User: The target is lipoprotein signal peptidase from Paenibacillaceae. Everything said here about structure or binding comes from computed predictions, not from measured affinities. Numbering runs sequentially along each chain.
Target sequence: MMFFLTALTVLAIDQATKIAVRLHMKVGNSVPVWDEVLQFTRYENSGIARGMLQGYGRLSVPIAVFVTVMILYYRKKGLLNSSAQQIGAALLVGGALGNAIDRLLYNQVTDFIAFTFMDGILNVADYAIQFGILLIIAGMLREEWRSRKQARSKEH
Starting antibody, heavy then light chain: VH: QVQLVQSGSELKKPGASVKVSCKASGYTYDPPFENWVRQAPGQGLEWMGWIYDDTDEPTYAQGFTGRFVFSLDTSVSTAYLQISSLKAEDTAVYYCARIYVRSSFGGSGLGYMEVWGQGTTVTVSS VL: DIQMTQSPSTLSASVGDRVTITCRASQSVTYFLAWYQQKPGKAPKLLIYKLSRLESGVPSRFSGSGSGTEFTLTISSLQPDDFATYYCQQHMRLPYTFGQGTKLEIK

In silico complex, binder last:
Amino acid sequence: MMFFLTALTVLAIDQATKIAVRLHMKVGNSVPVWDEVLQFTRYENSGIARGMLQGYGRLSVPIAVFVTVMILYYRKKGLLNSSAQQIGAALLVGGALGNAIDRLLYNQVTDFIAFTFMDGILNVADYAIQFGILLIIAGMLREEWRSRKQARSKEH
Amino acid sequence: QVQLVQSGSELKKPGASVKVSCKASGYTYDPPFENWVRQAPGQGLEWMGWIYDDTDEPTYAQGFTGRFVFSLDTSVSTAYLQISSLKAEDTAVYYCARIYVRSSFGGSGLGYMEVWGQGTTVTVSS
Amino acid sequence: DIQMTQSPSTLSASVGDRVTITCRASQSVTYFLAWYQQKPGKAPKLLIYKLSRLESGVPSRFSGSGSGTEFTLTISSLQPDDFATYYCQQHMRLPYTFGQGTKLEIK
């Protein structure tokens, strides 16, 4: 319920923003959004990661499916025990599927989010994947910390 | 590290054609855009347009929408500029240029040119 | 198209001088401004992009500033290697456009 709602929301936002960029922006044009911080610059990424395997972007689709299946398996087994892990997993799945849809349909991914302090241009799916991974890791570390604290309490 | 190596200088007569090559050596993970820039003798730089993928249409600046054709052969990491029906005013140095791929995540920057070919001088004289 | 106009067209200076080259855009390009250095017979070399970000390997004596329609390239202490022609370029809108160039000469 919350997992699937979050994943679908991320996917919907990701696809809607990419469609808007493709409809309203030429590749190579930049639009300032927040002076000195953020602009939209349309870029189409035809590689799997940072241009690796140019022209073979569709190969990332089976990878995204595999990651999605593994997340659903761990969720079904009860291995995503915290809200952070659940939300993180949903972000990861939503982002991975968002980029996979682009690669399936166009053999490329639309990027448009460009921060002035960074060289890279990203999209909603890319940030969902990054934050999703961070939340999963944070939830795992919090779970480990609780387990160690609980074990110490039992010793006394 | 990426290097762009262009084909050698050409001397042509009006009405002929020329095809300038620009080969990327060293691997780039995302050839973000192959820009073409013209510099007439004693003049400044002029952006001609770009091509980034052999499945997408090239983009041409307005003065370059006729006799100038950009193409890309990704199998040999080589971009081409073909100029047909050469005129004396086509006498210039032609550069290919692109950005470095730096980030391990997402796309590259766009619009500025970090890596330049050495230039190909095309001289058109009767 | 966005027209880029540089001033001065030619600048004479001595080693150690502080040098400023200006670039004016016909409409706002916000922060999408780059600077290039070109020596005779050589390809241009990127110095600065996104208004003020120094390209890797470019000496810190180079700096860029400005906003909107007016921009400056500053060389804080001119070195013998800095005598060249400098171009600004907007990278906000297609077609990307260059300034006409500023030649920096030995006084």
């Amino acid at each position: 319920m919350m997992f699937f709602l979050t994943a679908l929301t991320v996917l919907a936002i990701d696809q809607a923003t990419k469609i808007a960029v493709r409809l309203h922006m030429k590749v190579g044009n930049s639009v300032p959004v927040w002076d000195e911080v953020l602009q939209f610059t349309r870029y189409e990424n035809s590689g799997i990661a940072r241009g690796m395997l140019q022209g073979y972007g569709r190969l990332s689709v089976p990878i995204a499916v595999f990651v999605t299946v593994m997340i659903l398996y761990y969720r079904k087994k009860g291995l995503l025990n915290s809200s952070a892990q659940q939300i993180g997993a949903a972000l990861l799945v939503g982002g991975a599927l968002g980029n996979a849809i682009d690669r399936l349909l166009y053999n490329q991914v639309t990027d448009f989010i460009a921060f002035t302090f960074m060289d890279g241009i990203l999209n909603v799916a890319d940030y969902a994947i990054q934050f999703g991974i961070l939340l999963i890791i944070a939830g795992m570390l919090r779970e480990e910390w609780r387990s160690r604290k609980q074990a110490r309490s039992k010793e006394h | 590290q990426v290097q762009l190596v262009q084909s050698g200088s050409e001397l042509k007569k009006p009405g002929a054609s020329v095809k300038v090559s620009c080969k990327a050596s060293g691997y780039t993970y995302d050839p973000p855009f192959e820009n073409w820039v013209r510099q007439a003798p004693g003049q400044g730089l002029e952006w001609m347009g770009w091509i980034y993928d052999d499945t997408d249409e090239p983009t041409y600046a307005q003065g370059f929408t006729g006799r100038f054709v950009f193409s890309l052969d990704t199998s040999v990491s080589t971009a081409y500029l073909q100029i047909s029906s050469l005129k004396a005013e086509d006498t210039a140095v032609y550069y290919c240029a692109r950005i470095y791929v730096r980030s391990s995540f997402g796309g590259s920057g766009l619009g500025y040119m970090e890596v330049w070919g050495q230039g190909t001088t095309v001289t058109v004289s009767s | 198209d966005i027209q880029m106009t540089q001033s001065p067209s030619t600048l004479s200076a001595s080693v150690g001088d502080r040098v400023t080259i200006t670039c004016r855009a016909s409409q706002s390009v916000t922060y999408f401004l780059a600077w290039y250095q070109q020596k005779p017979g050589k390809a241009p070399k990127l110095l600065i992009y996104k208004l003020s970000r120094l390209e890797s390997g470019v000496p810190s004596r180079f700096s860029g500033s400005g906003s909107g329609t007016e921009f400056t390239l500053t060389i804080s202490s001119l070195q013998p290697d800095d005598f060249a022609t400098y171009y600004c370029q907007q990278h906000m809108r297609l077609p990307y456009t260059f300034g006409q160039g500023t030649k920096l000469e030995i006084k």
Take heavy G107K first. Gly107 sits in CDR-H3, where its backbone hydrogen-bonds to target Asp111 and to the backbone of target Ile121. Does the mutation bring about stronger predicted binding than the starting design's?

Advisor: No; predicted binding matches the reference, so the starting design remains the current lead. Lys107 loses both backbone bonds and only grazes target Asp119, Gly120 and Ile121. Its positive charge near acidic Asp119 may offset some of that loss, though the contacts don't settle it.

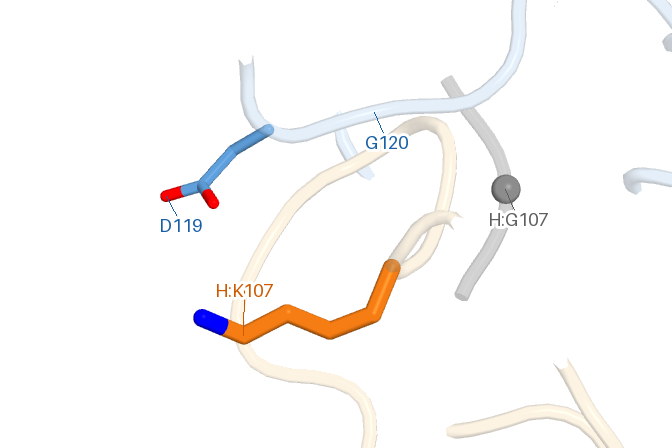
Heavy G107K near target Asp119 and Gly120, with the old side chain gray, the new one orange and the target's residues blue. In every panel, a dashed line is a polar contact in that particular model; a bond that most other predictions lack is treated as absent in the text.

User: Next is heavy F33Y, in CDR-H1. Phe33 packs against target Tyr43. Does swapping it for tyrosine reduce how well the binder is predicted to hold onto the target?

Advisor: No, the predicted hold becomes firmer, and this mutant becomes the current lead. Tyr33 still packs on target Tyr43 and now reaches Val27 as well, while heavy Ser108 comes to rest on Tyr43. Tyrosine keeps the aromatic ring and adds a polar group, which probably suits a surface that mixes greasy and polar features.

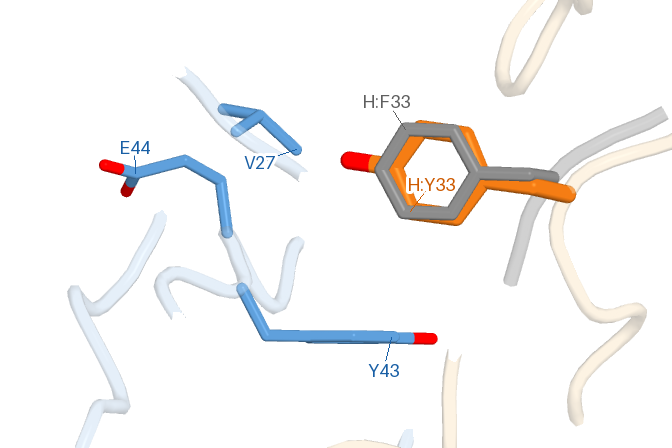
Heavy F33Y beside target Val27, Tyr43 and Glu44.

User: On the light chain, M92Y changes CDR-L3. Met92 pairs backbone to backbone with target Ser30. Which better describes this mutant: a stronger predicted binder than the current lead, or a weaker one?

Advisor: A weaker one, by prediction, so the mutation is dropped. Tyr92 keeps the backbone bond to Ser30 and even packs on Ser30 and Gln39. Around it, though, light Thr30 comes off target Pro32, light Tyr31 loses its bond to the Leu38 backbone, and heavy Leu110 no longer packs on Thr41. The bulkier ring may be crowding its neighbours.

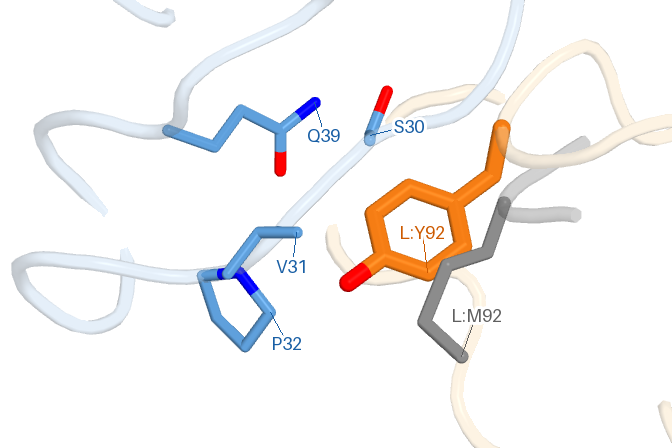
Light M92Y near target Ser30, Val31, Pro32 and Gln39.

User: Back in CDR-H3, heavy Leu110 packs on target Thr41 and Tyr43. Does L110Y make this a better binder in the predictions?

Advisor: No, a worse one is predicted, and leucine stays. Tyr110 packs on target Ile121 instead, and the whole modelled pose shifts. Heavy Arg102 loses its salt bridge with target Asp119, and the Gly107 backbone loses its bond to Asp111. A larger, more polar side chain probably fits poorly where leucine sat.

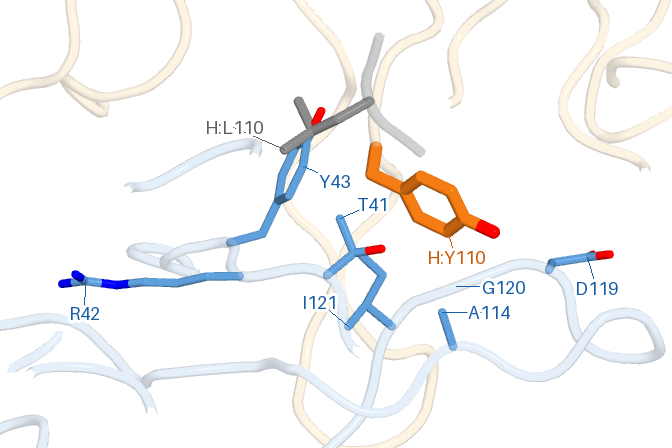
Heavy L110Y among target Thr41, Arg42, Tyr43, Ala114, Asp119, Gly120 and Ile121.

User: Light L94Q is in CDR-L3. Leu94 meets the target through its backbone, which hydrogen-bonds to Asn29. Could glutamine give the binder a tighter predicted hold?

Advisor: Yes, a tighter hold is predicted, and the mutant becomes the current lead. Gln94 keeps the backbone bond to Asn29, while its side chain bonds to the backbone of target Val27 and packs on Lys26. The gain comes even though the Arg102 salt bridge with Asp119 disappears from the model. The likely reason is that a polar side chain can use the exposed backbone here, which leucine cannot.

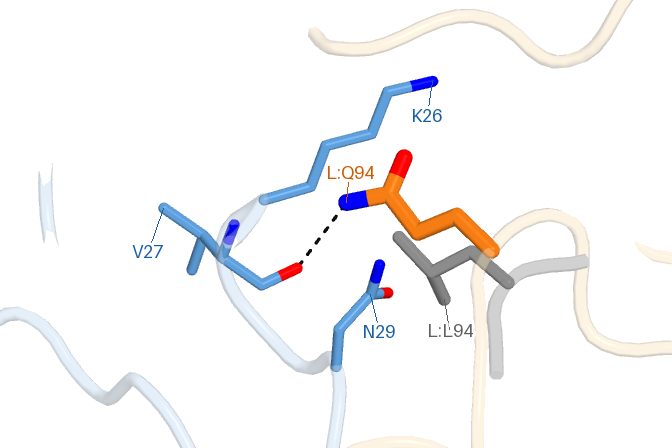
Light L94Q near target Lys26, Val27 and Asn29.

User: Heavy Asp30, in CDR-H1, lies loosely near target Arg50, Gly51 and Gln54. Does D30G bring about stronger predicted binding than the current lead's?

Advisor: No; the two are predicted to bind about equally, and Asp30 stays. Gly30 makes only passing contact with target Tyr43, Gly47 and Arg50. Two CDR-H3 backbone bonds appear, from Gly106 to Asn45 and from Gly107 to Asp111, while Ser108 stops packing on Asp119. Asp30 had no firm contact to lose, which may be why its removal costs so little.

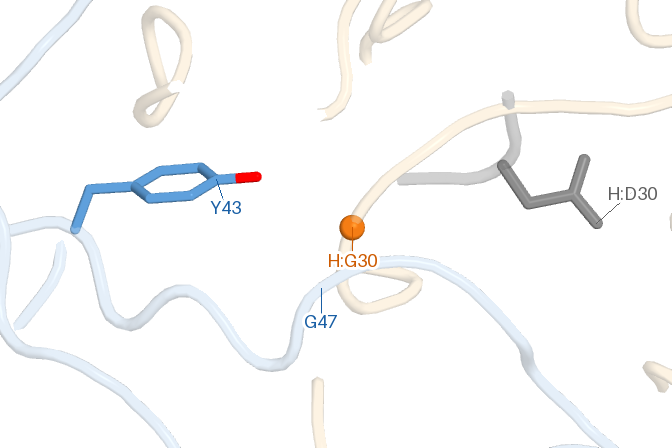
Heavy D30G near target Tyr43 and Gly47.

User: Heavy Ser108, in CDR-H3, packs on target Asp119 and pairs with it backbone to backbone. Does S108H reduce the predicted hold on the target?

Advisor: No, the predicted hold is unaffected, and the current lead stands. His108 gives up both contacts with Asp119 and packs on target Tyr43, while the neighbouring Gly107 backbone bonds to Asp111. One plausible reading is that the new aromatic contact makes up for the lost ones.

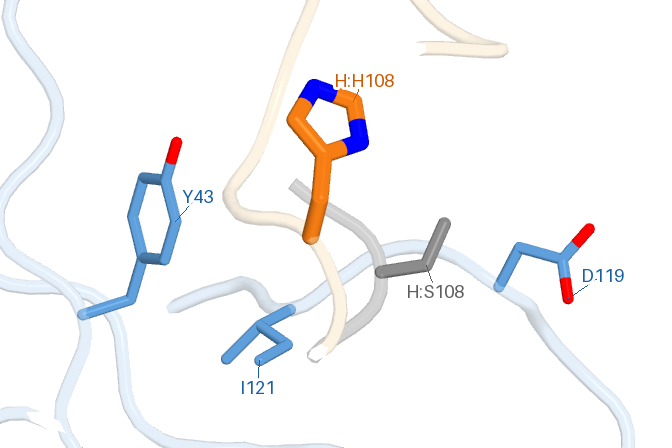
Heavy S108H near target Tyr43, Asp119 and Ile121.

User: Position 107 again, this time heavy G107I. In the current lead, Gly107 uses its backbone to bond with target Tyr43 and Ile121. Is the mutant a stronger predicted binder or a weaker one?

Advisor: Neither; it is predicted to bind equivalently, and glycine is kept. Ile107 packs on target Tyr43 and Ile121, and its backbone pairs with Gly120 and Ile121. That looks like a richer set of contacts, yet it brings no predicted gain, and the contacts don't explain why.

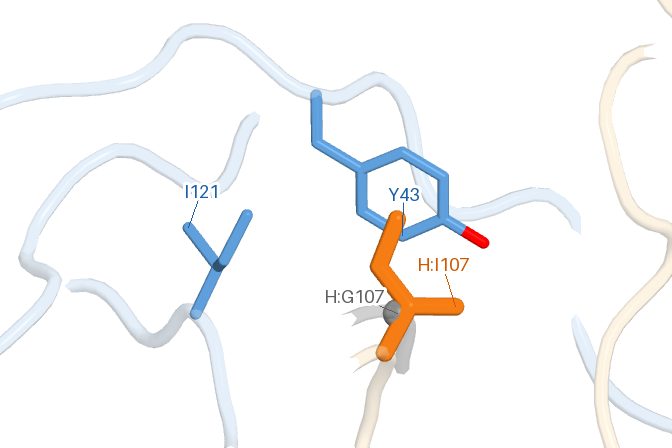
Heavy G107I beside target Tyr43 and Ile121.

User: What about heavy S108I? Ser108 still packs on target Asp119 and shares a backbone bond with it. Does isoleucine make this a better binder by prediction?

Advisor: No, a worse one, so serine stays. Ile108 keeps the backbone bond to Asp119 but not the packing, and the neighbouring Gly107 loses its backbone pairing with target Ile121. A greasy side chain beside a charged aspartate is probably a poor match.

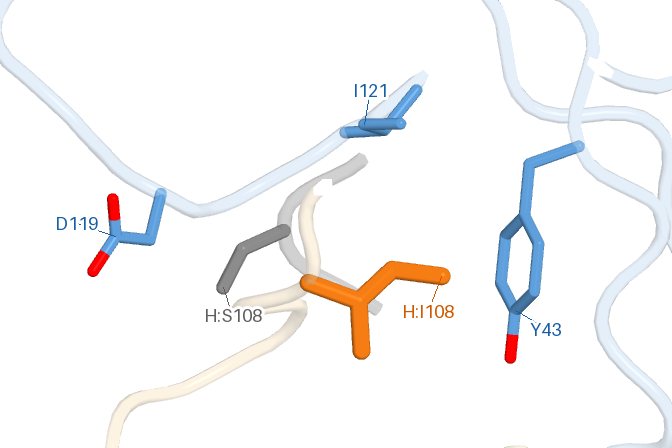
Heavy S108I near target Tyr43, Asp119 and Ile121.

User: Heavy Gly109, also in CDR-H3, only brushes target Ile121. Could G109E give the binder a tighter predicted hold?

Advisor: No, the hold is predicted to stay similar, and the mutation isn't carried forward. Glu109 does little more than graze target Gln39 and Ile121. Elsewhere, heavy Asp56 gains a hydrogen bond to Gln108, while Ser108 stops packing on Asp119. With no firm partner for its charge, the glutamate probably adds little.

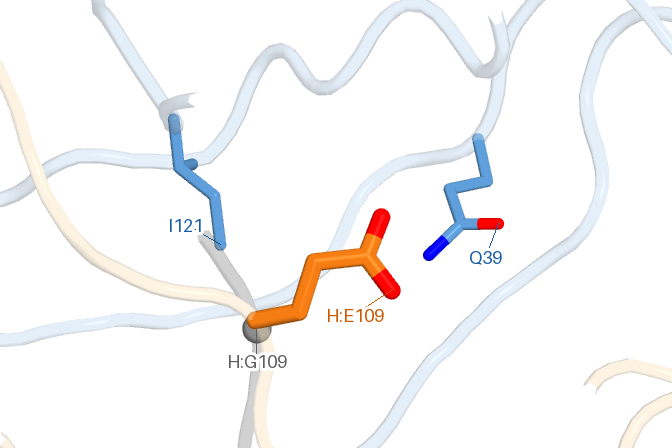
Heavy G109E near target Gln39 and Ile121.

User: Now two mutations together: heavy D30R and light F32N. Asp30 hovers near target Arg50, Gly51 and Gln54. Light Phe32, in CDR-L1, packs on Ser30 and Gln39. Does the pair bring about stronger predicted binding than the current lead's?

Advisor: Yes, stronger binding is predicted, and the double mutant becomes the current lead. Arg30 has no steady contact with the target, whereas light Asn32 hydrogen-bonds to Gln39. Polar asparagine may suit polar Gln39, but the two changes were never separated, so neither can claim the gain. CDR-H3 also moves: Gly106 and Gly107 form backbone bonds to Asn45 and Asp111, and Phe105 packs on Gln130.

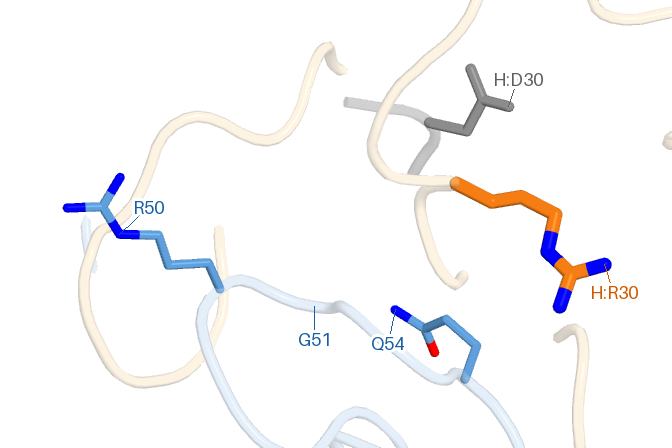
Heavy D30R, one of the two mutations, near target Arg50, Gly51 and Gln54.

User: Another pair: heavy G109A with light R93A. Gly109 lightly touches target Tyr43, Asp119 and Ile121, and light Arg93, in CDR-L3, packs on Asn29. Does this reduce the predicted hold?

Advisor: No, the predicted hold is unaffected, and neither mutation is kept. Ala109 still skims Asp119 and Ile121, Ala93 barely meets Asn29, and heavy Trp50 no longer packs on Gly28. Trimming arginine to alanine removes a contact without visible cost here, but with two changes at once, one could be masking the other.

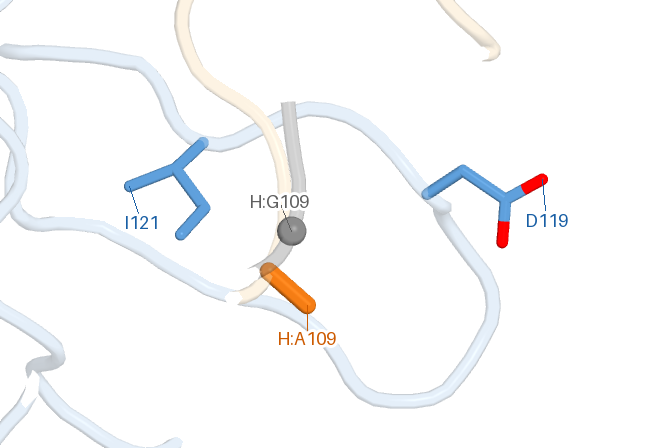
Heavy G109A, one of the two mutations, near target Asp119 and Ile121.

User: Heavy G109Y puts a large ring where Gly109 only skims target Tyr43, Asp119 and Ile121. Is it a stronger predicted binder than the current lead, or a weaker one?

Advisor: Neither; the two are predicted to be equivalent, and glycine stays. Tyr109 packs on target Ala114 and Ile121, and its side chain bonds to the Phe115 backbone. Against that, heavy Tyr33 loses its bond to the Glu44 backbone, and Tyr52 and Phe105 lose packing on Ser46 and Gln130. The gains and losses may simply cancel.

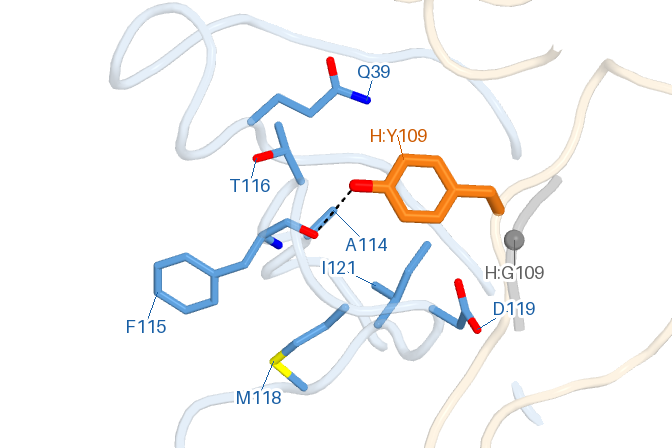
Heavy G109Y among target Gln39, Ala114, Phe115, Thr116, Met118, Asp119 and Ile121.

User: Heavy Gly106, in CDR-H3, makes a backbone bond to target Asn45. Does G106E make this a better binder by prediction?

Advisor: No, it's predicted to be no different, so the current lead is unchanged. Glu106 packs on target Gly120 and Leu122. The backbones of Ser104 and Phe105 take over bonding to Asn45, while heavy Tyr52 swaps its contacts with Ser46 for a bond to Gln108. That replacement bonding to Asn45 may help to keep the balance even.

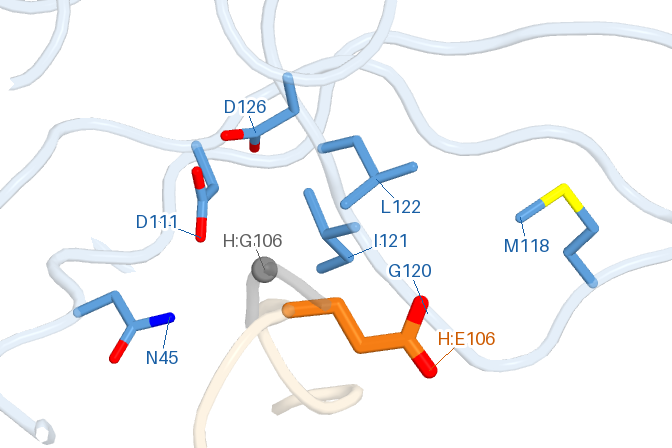
Heavy G106E among target Asn45, Asp111, Met118, Gly120, Ile121, Leu122 and Asp126.

User: Heavy Phe105, in CDR-H3, packs on target Leu122 and Gln130. Could F105V give a tighter predicted hold?

Advisor: No, the hold is predicted to stay similar, and phenylalanine is kept. Val105 is smaller and only skims Leu122, Asp126 and Gln130. The ring's packing therefore seems to contribute little to the prediction.

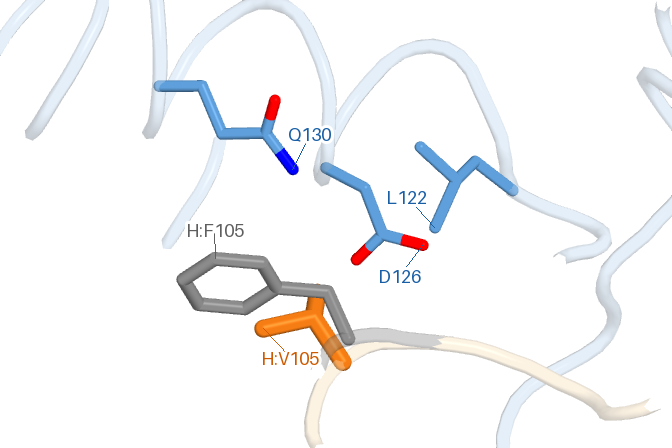
Heavy F105V near target Leu122, Asp126 and Gln130.

User: In CDR-H2, the heavy Tyr52 side chain hydrogen-bonds to the backbones of target Glu44 and Ser46 and to the Ser46 side chain, which it also packs on. Does Y52I bring about stronger predicted binding?

Advisor: No; predicted binding matches the current lead's, and tyrosine stays. Ile52 cannot make those side-chain hydrogen bonds and only brushes Glu44 and Ser46. Heavy Tyr29 gains a backbone pairing with target Ala49, but the contacts don't clearly explain why losing so many bonds costs nothing.

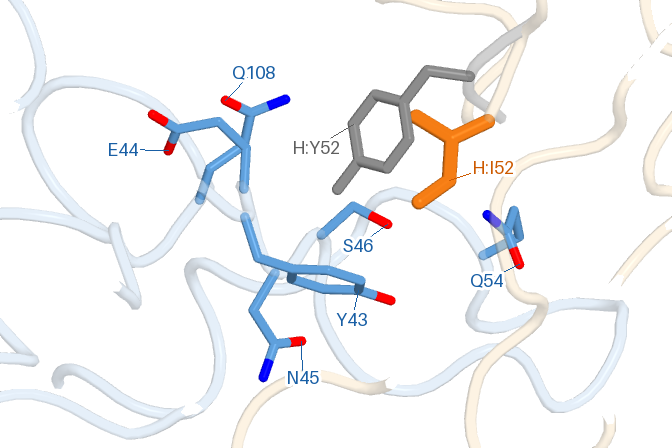
Heavy Y52I among target Tyr43, Glu44, Asn45, Ser46, Gln54 and Gln108.

User: Heavy S108M returns to position 108, where Ser108 now sits lightly against target Tyr43, Asp119 and Ile121. Does methionine reduce the predicted hold?

Advisor: Yes, the hold is predicted to be reduced, and serine stays. Met108 touches Asp119, Gly120 and Ile121 only in passing, while the Gly106 and Gly107 backbones lose their bonds to Asn45, Asp111 and Ile121. As with isoleucine, a greasy side chain near Asp119 appears unfavourable.

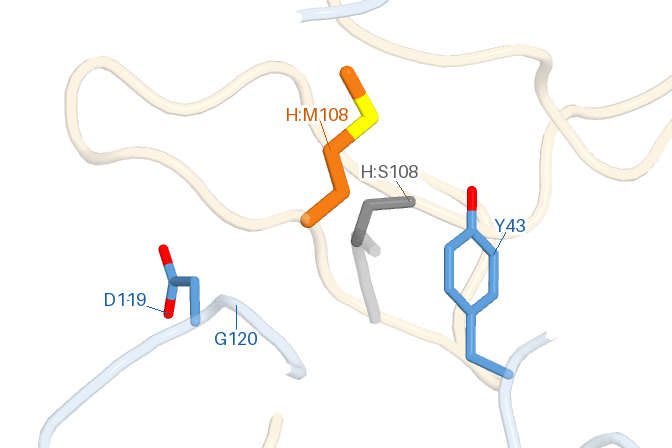
Heavy S108M near target Tyr43, Asp119 and Gly120.

User: Which design does that leave as the overall best?

Advisor: The one carrying heavy D30R and F33Y with light F32N and L94Q. It is predicted to be far better than the start, with moderate confidence in the modelled interface.
Final design, heavy then light chain: VH: QVQLVQSGSELKKPGASVKVSCKASGYTYRPPYENWVRQAPGQGLEWMGWIYDDTDEPTYAQGFTGRFVFSLDTSVSTAYLQISSLKAEDTAVYYCARIYVRSSFGGSGLGYMEVWGQGTTVTVSS VL: DIQMTQSPSTLSASVGDRVTITCRASQSVTYNLAWYQQKPGKAPKLLIYKLSRLESGVPSRFSGSGSGTEFTLTISSLQPDDFATYYCQQHMRQPYTFGQGTKLEIK

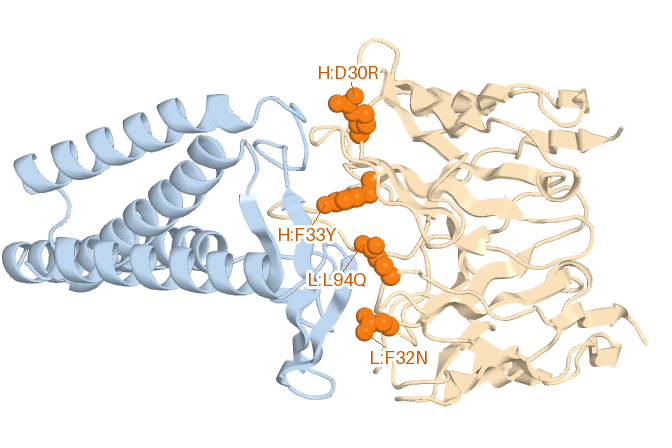
The whole final complex, with the target pale blue, the binder pale orange and the side chains that differ from the start shown as orange spheres.

User: So what does this target want from a binder?

Advisor: The predictions favor a polar aromatic at heavy 33, where tyrosine packs on target Val27 and Tyr43 and, in the final model, bonds to the Glu44 backbone. At light 94 they favor a polar side chain such as glutamine, able to reach the Val27 backbone. Asparagine at light 32 may help through Gln39, but it was tried only alongside heavy D30R. Glycine at heavy 30 changed nothing by itself.

Heavy 110 favors leucine over tyrosine, and light 92 favors methionine over tyrosine. At heavy 108, serine or histidine is tolerated, while isoleucine and methionine are best avoided. Heavy 105, 106, 107, 109 and 52 accepted every change tried without a clear gain or loss, so new contacts there shouldn't be assumed to help.

Some contacts in the final model were never tested by mutation. Light Lys50 and Arg53 form salt bridges with target Asp119, and light Tyr49 hydrogen-bonds to it, so positive or polar side chains look sensible there. Heavy Trp50 and light Tyr96 pack on Gly28, which suggests keeping those aromatics.